The target is a DUF6883 domain-containing protein from Acidobacteriota.

Target sequence: MKLPNGDKAIVDLAKLLDYCLNPQHPRGRNKARVFASIGIQRAEAEYLRYALLVAAREGEAEPGGATAYGQRYTIDFGLARPSRTVRIRSSWIVRNGEELPRLTSCYVL

Starting binder sequence: SEAAAALGAISNPRAVRILLRYFKRKLRLLERGESEEAVRRLRRRMKEYEKSLPPRARRILRRLLRRIERAVRRLRRRRRAQQ

Predicted starting complex, target first:
Amino acid sequence: MKLPNGDKAIVDLAKLLDYCLNPQHPRGRNKARVFASIGIQRAEAEYLRYALLVAAREGEAEPGGATAYGQRYTIDFGLARPSRTVRIRSSWIVRNGEELPRLTSCYVL
Amino acid sequence: SEAAAALGAISNPRAVRILLRYFKRKLRLLERGESEEAVRRLRRRMKEYEKSLPPRARRILRRLLRRIERAVRRLRRRRRAQQ
């Protein structure tokens, strides 16, 4: 299915910089190290954000179970790097009472 | 075939489209700005992909590289005129 309101999806650059791509983050550091191993660090955050927005608009969303906070979705997509295409898993939520999906996390598969 | 996919060629059409759209968008923003360094950084990143792209996408990238060379020359002329 398509992500509801995916063309208006919210990807907070600070979440990418401070969590997903932060090798010092208590919960995210292992995922950030994998990103770094494929050359996706702070300088590449704008490229990653753009790709996440395109994935939200065009990608195939898999709905998760409803939670107390809202409806979750997962979108997998390919991201071009100089030597190969890398698969990325992105996680999204439409919070209860809201209409727009928000990025919660992403990592390299 | 799985081994070929593992070699990481940039042949995924959606990934290539995302990359080229990103480069076009970024170049448009930098063409309006004044940072020669930002334009040079974008040029360097674009060149990293040149050999890995399929022929059609490589041709598109080369057109973008010519646009970026004009932007670099324009910014250099502007800097010299201000000195």

All structures and binding effects described here are computed, not measured.

## Trial 1

Substituting the binder's I to T at position 10, R to K at 21 and Y to I at 49 gives a far poorer predicted binder. No reliable pose emerges. In the starting design, Y49 on the second helix lies against target A80, R81 and P82, hydrogen-bonding to R81 and the A80 backbone. Isoleucine cannot make those side-chain bonds, a plausible cause, though three positions change together.

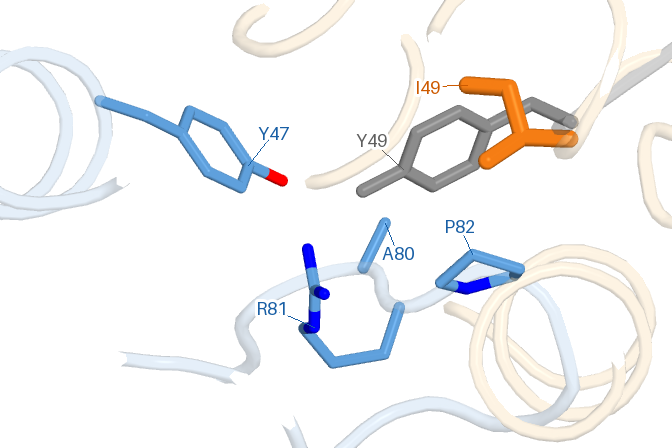
Y to I at 49, overlaid on the earlier pose near target Y47, A80, R81 and P82, with the old side chain gray, the new orange and target residues blue. Here and below, any dashes link polar atoms that lie close in one sampled model; the text follows the consensus of the predictions, so the two can differ.

## Trial 2

With L to G at position 7, A to G at 9 and N to D at 12, the design ranks higher and becomes the parent sequence. These loop substitutions change little directly: D12 rests on target T85 as N12 did, and G9 only grazes target S83. However, binder I10 now reaches target A80, perhaps because the glycines let the loop settle differently.

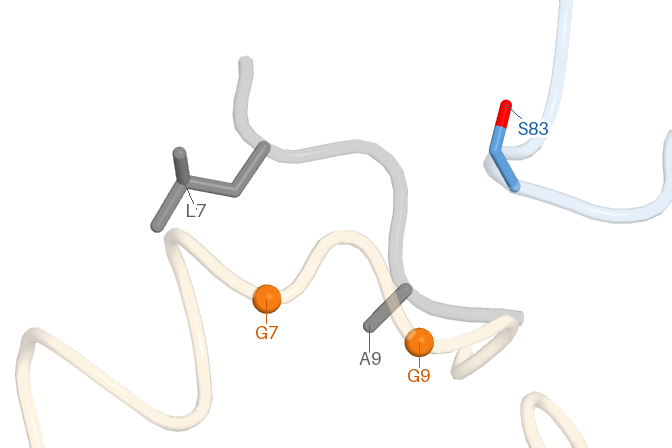
A to G at 9 and L to G at 7, with target S83.

## Trial 3

S to T at position 11, I to V at 18 and R to F at 45 leave the ranking about level, so the parent sequence stays. On the first helix, the smaller V18 still covers target Y50, A51 and V54. On the second, F45 trades a salt bridge with target E44 for packing against E44 and Y47, possibly an even exchange.

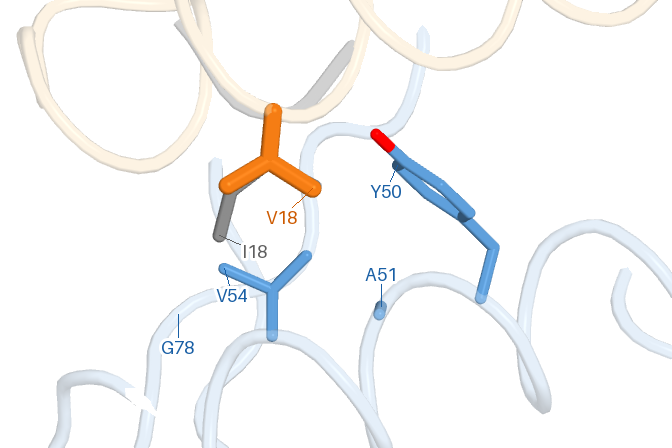
I to V at 18, with target Y50, A51, V54 and G78.

## Trial 4

The combination of G to V at position 8, L to I at 19 and Y to F at 22 is computed to be unfavorable and is dropped. I19 keeps target Y47 and A80, F22 keeps target Y47 and Y50 while adding E46, and V8 makes no lasting contact. These contacts do not explain the decline.

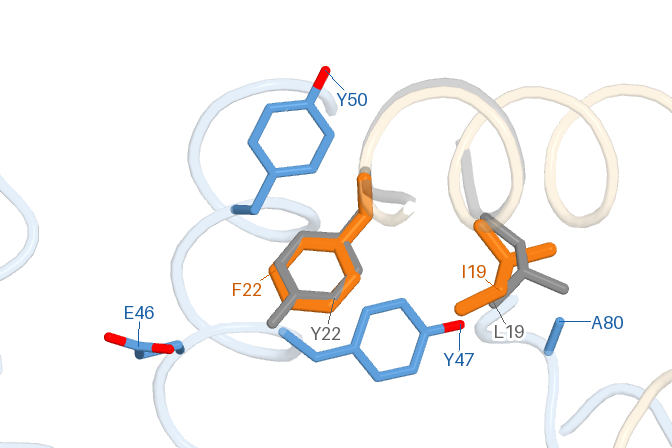
Y to F at 22 and L to I at 19, with target E46, Y47, Y50 and A80.

## Trial 5

I to V at position 18, R to K at 21 and Y to I at 49 rank far below the parent sequence. There is no dependable pose. V18 is tolerated in trial 3, so suspicion falls on the pair shared with trial 1: K21, which may alter the salt bridge to target E58, and I49, which lacks tyrosine's ring and hydroxyl.

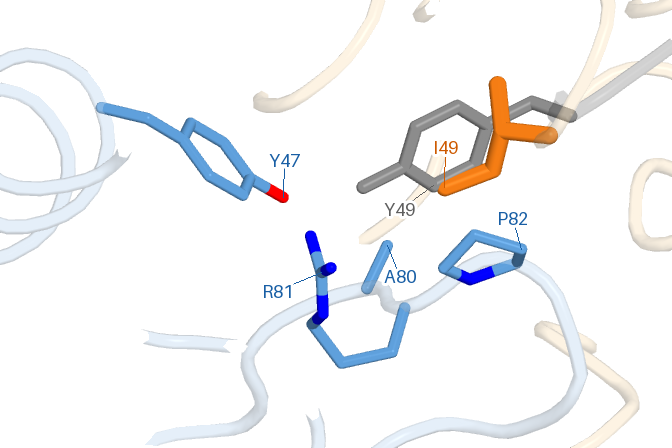
Y to I at 49, overlaid on the earlier pose near target Y47, A80, R81 and P82.

## Trial 6

Changing I to M at position 10, L to Q at 19 and R to F at 45 is computed to be strongly unfavorable. M10 sits by target S83 and R84, whereas I10 covered A80 and P82. Polar Q19 hydrogen-bonds to target Y47 but gives up A80, and F45 meets only Y47. Losing nonpolar cover around A80 may outweigh the new bond.

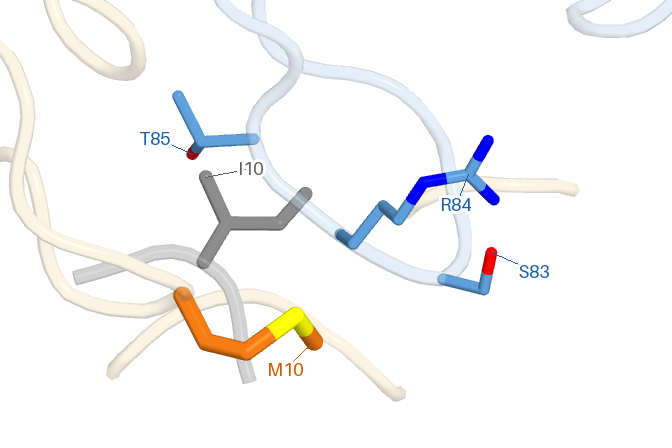
I to M at 10, with the old binder overlaid on the new pose near target S83, R84 and T85.

## Trial 7

R to Y at position 17, L to W at 19 and R to W at 25 make a much poorer predicted binder. Its placement is uncertain. Tyrosine cannot replace R17's salt bridge with target E58, and tryptophan may be too large for the space L19 fills between target Y47 and A80.

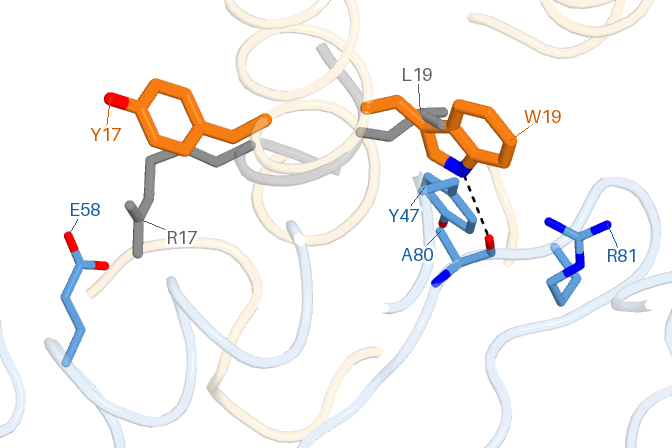
L to W at 19 and R to Y at 17, with target Y47, E58, A80 and R81.

## Trial 8

The variant with I to R at position 18, R to V at 21 and Y to I at 49 ranks far lower. Again, no convincing pose forms. Besides losing Y49's hydrogen bonds, it removes R21's pairing with target E58 and puts a charge where I18 met the largely nonpolar target patch of Y50, A51 and V54.

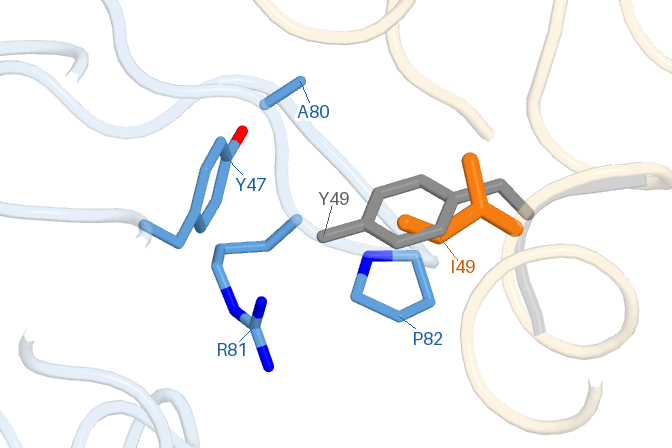
Y to I at 49, overlaid on the earlier pose near target Y47, A80, R81 and P82.

## Trial 9

I to V at position 18, R to E at 21 and R to F at 45 yield a better predicted binder, the new parent sequence. V18 and F45 pack as in trial 3, which makes E21 the likeliest contributor, although that trial also carried T11. R21 paired with target E58 but sat near the like-charged target R57. E21 gives up the pairing, avoids that repulsion and hydrogen-bonds to target Y50. Binder E48 also gains a salt bridge with target R81.

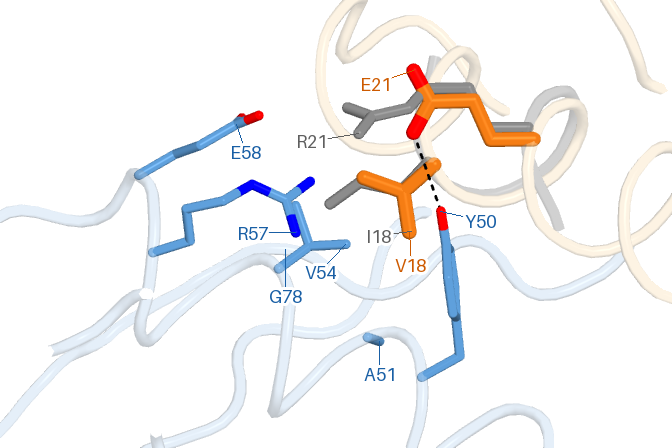
I to V at 18 and R to E at 21, with target Y50, A51, V54, R57, E58 and G78.

## Trial 10

D to P at position 12, R to K at 17 and F to W at 45 rank lower than the new parent sequence. P12 and W45 keep their predecessors' partners, but the shorter K17 loses target E58. The binder shifts, also breaking E21's bond to target Y50 and E48's bridge to target R81. These polar losses probably outweigh the packing gained at target F77 and G78.

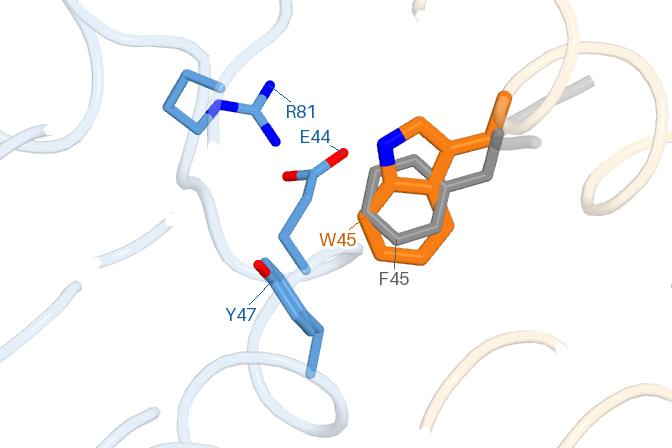
F to W at 45, with target E44, Y47 and R81.

## Trial 11

Substituting S to N at position 1, L to T at 27 and E to F at 36 is computed to be highly unfavorable. No reliable pose remains, yet none of the original residues steadily touches the target. The contacts offer no explanation, though the binder's own helices may be disturbed.

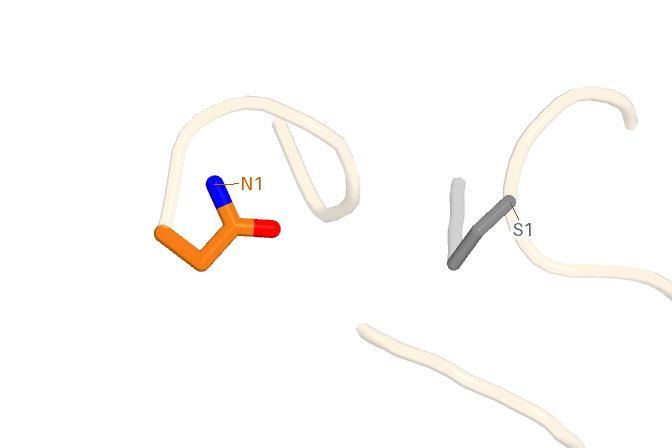
S to N at 1, overlaid on the earlier pose, with no target residue near enough to draw.

## Trial 12

With G to R at position 9, I to E at 10 and A to L at 15, the design is a poorer predicted binder. R9 gains a backbone hydrogen bond to target T85, but E10 abandons target A80, R81 and P82. The bulkier L15 meets target G78 and T85 instead of A80, while binder D12, V18 and L19 lose packing. This suggests that close nonpolar contact at A80 matters more than the added bond.

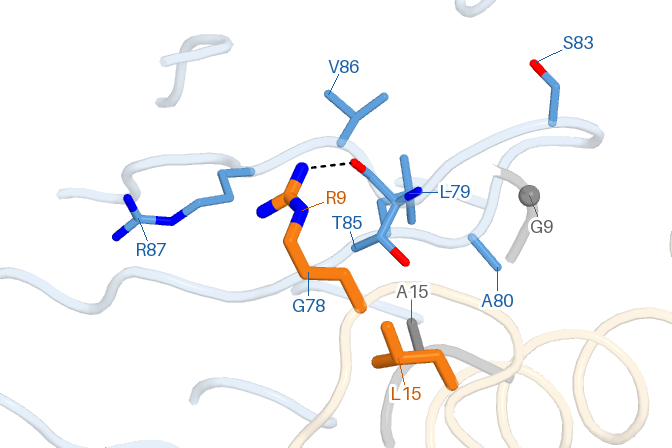
A to L at 15 and G to R at 9, with target G78, L79, A80, S83, T85, V86 and R87.

## Trial 13

G to P at position 7, L to G at 19 and F to M at 45 rank much lower. The complex has no trustworthy pose. Glycine removes the side chain between target Y47 and A80 and may weaken the first helix, while methionine replaces the ring against target E44 and Y47.

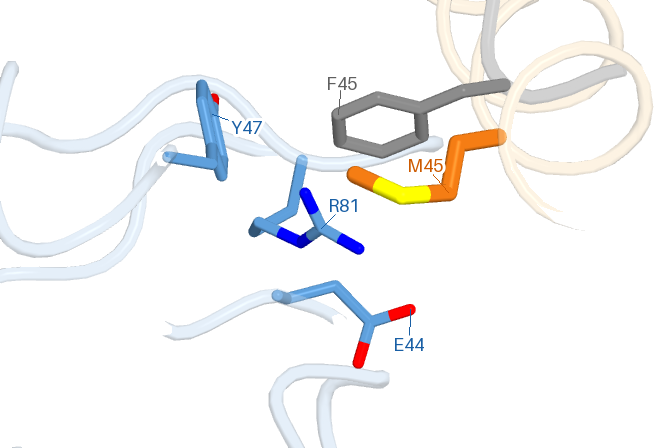
F to M at 45, with target E44, Y47 and R81.

## Trial 14

S to N at position 1, V to A at 39 and E to S at 48 are computed to be roughly neutral, and the parent sequence is retained. Positions 1 and 39 make no lasting target contact. S48 loses the salt bridge with target R81 and only brushes P82, so that bridge appears dispensable. N1's tolerance here points toward T27 or F36 in trial 11.

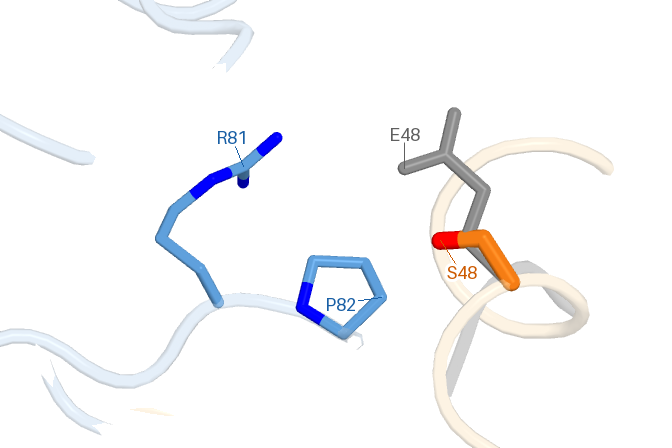
E to S at 48, with target R81 and P82.

## Trial 15

L to Q at position 19, F to Y at 45 and Y to F at 49 produce a far poorer predicted binder. F49 keeps the ring's packing but loses the hydrogen bonds to target A80 and R81. Y45 bonds to target R81 instead of lying against E44 and Y47, and Q19 bonds to target Y47. The missing hydroxyl at 49 is a plausible cost, but Q19, also present in trial 6, may share responsibility.

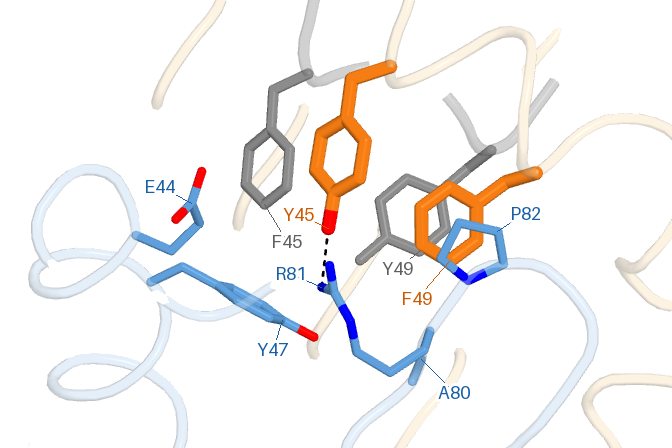
Y to F at 49 and F to Y at 45, with target E44, Y47, A80, R81 and P82.

## Trial 16

The design carrying A to I at position 15, L to F at 19 and Y to W at 49 ranks far lower. Its pose is unresolved. All three substitutions enlarge side chains that meet target A80, suggesting crowding, and tryptophan also lacks Y49's hydroxyl.

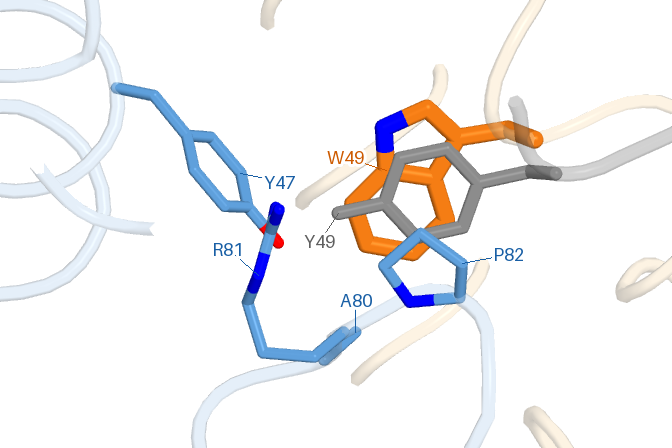
Y to W at 49, with target Y47, A80, R81 and P82.

## Trial 17

L to R at position 19, Y to R at 22 and R to A at 25 are computed to be very unfavorable. No credible pose results. The parent residues together cover target Y47 and Y50. Two arginines would be costly to bury against those rings, and A25 probably falls short of Y50.

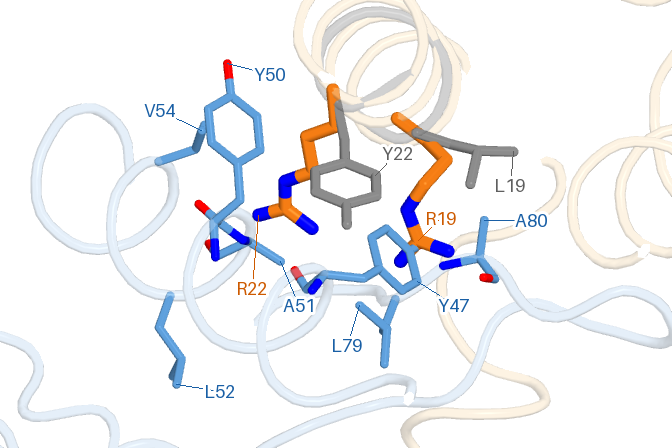
Y to R at 22 and L to R at 19, overlaid on the earlier pose near target Y47, Y50, A51, L52, V54, L79 and A80.

## Trial 18

G to R at position 9, D to Q at 12 and E to F at 48 give a much poorer predicted binder. The pose moves: R9 and Q12 hold no steady contact, and F48 lies against target Y50 instead of pairing with R81. Since trial 14 tolerates losing that bridge, the displacement or the lost loop contact with target T85 is the likelier cause.

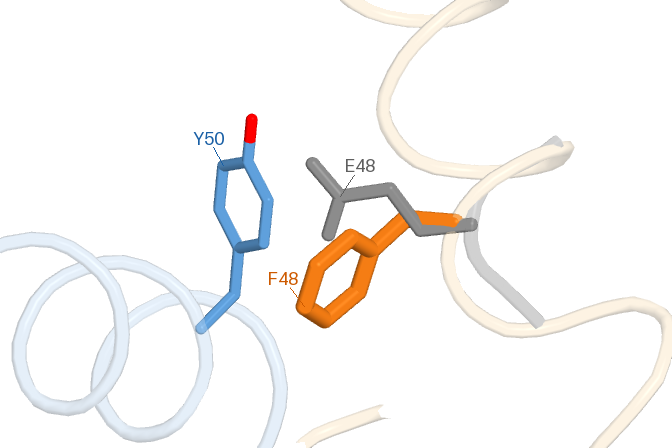
E to F at 48, with the old binder overlaid on the new pose near target Y50.

## What the predictions favor

The best design comes from trial 9. It carries G7, G9, D12, V18, E21 and F45, ranks above the start and has a confidently predicted interface.

Final binder sequence: SEAAAAGGGISDPRAVRVLLEYFKRKLRLLERGESEEAVRRLRRFMKEYEKSLPPRARRILRRLLRRIERAVRRLRRRRRAQQ

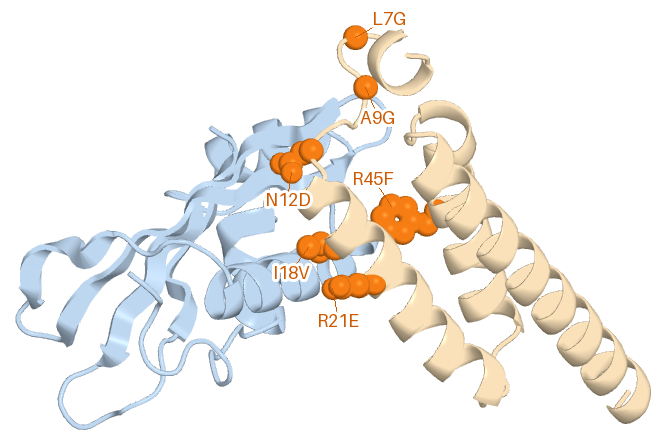
The final complex, with the target pale blue, the binder pale orange and side chains that differ from the start as orange spheres.

Because substitutions come in threes, preferences at single positions are inferences. The predictions favor tyrosine at binder position 49, packing along target A80 to P82 and hydrogen-bonding there, and leucine at 19, between target Y47 and A80. Every variant replacing either ranks lower. Around A80, they also favor a small residue at 15 and isoleucine at 10.

Against the target helix, they favor valine or isoleucine at binder position 18 and aromatic rings at 22 and 45, as in Y22 and F45. At the edges, the best design pairs binder R17 with target E58 and binder K26 with target E46, and uses E21 to bond to target Y50 without placing a positive charge beside R57. Position 48 tolerates serine.

The predictions argue against extra bulk around target A80, charged or polar residues at binder positions 10, 18 and 19, and assuming that positions away from the interface are free to change.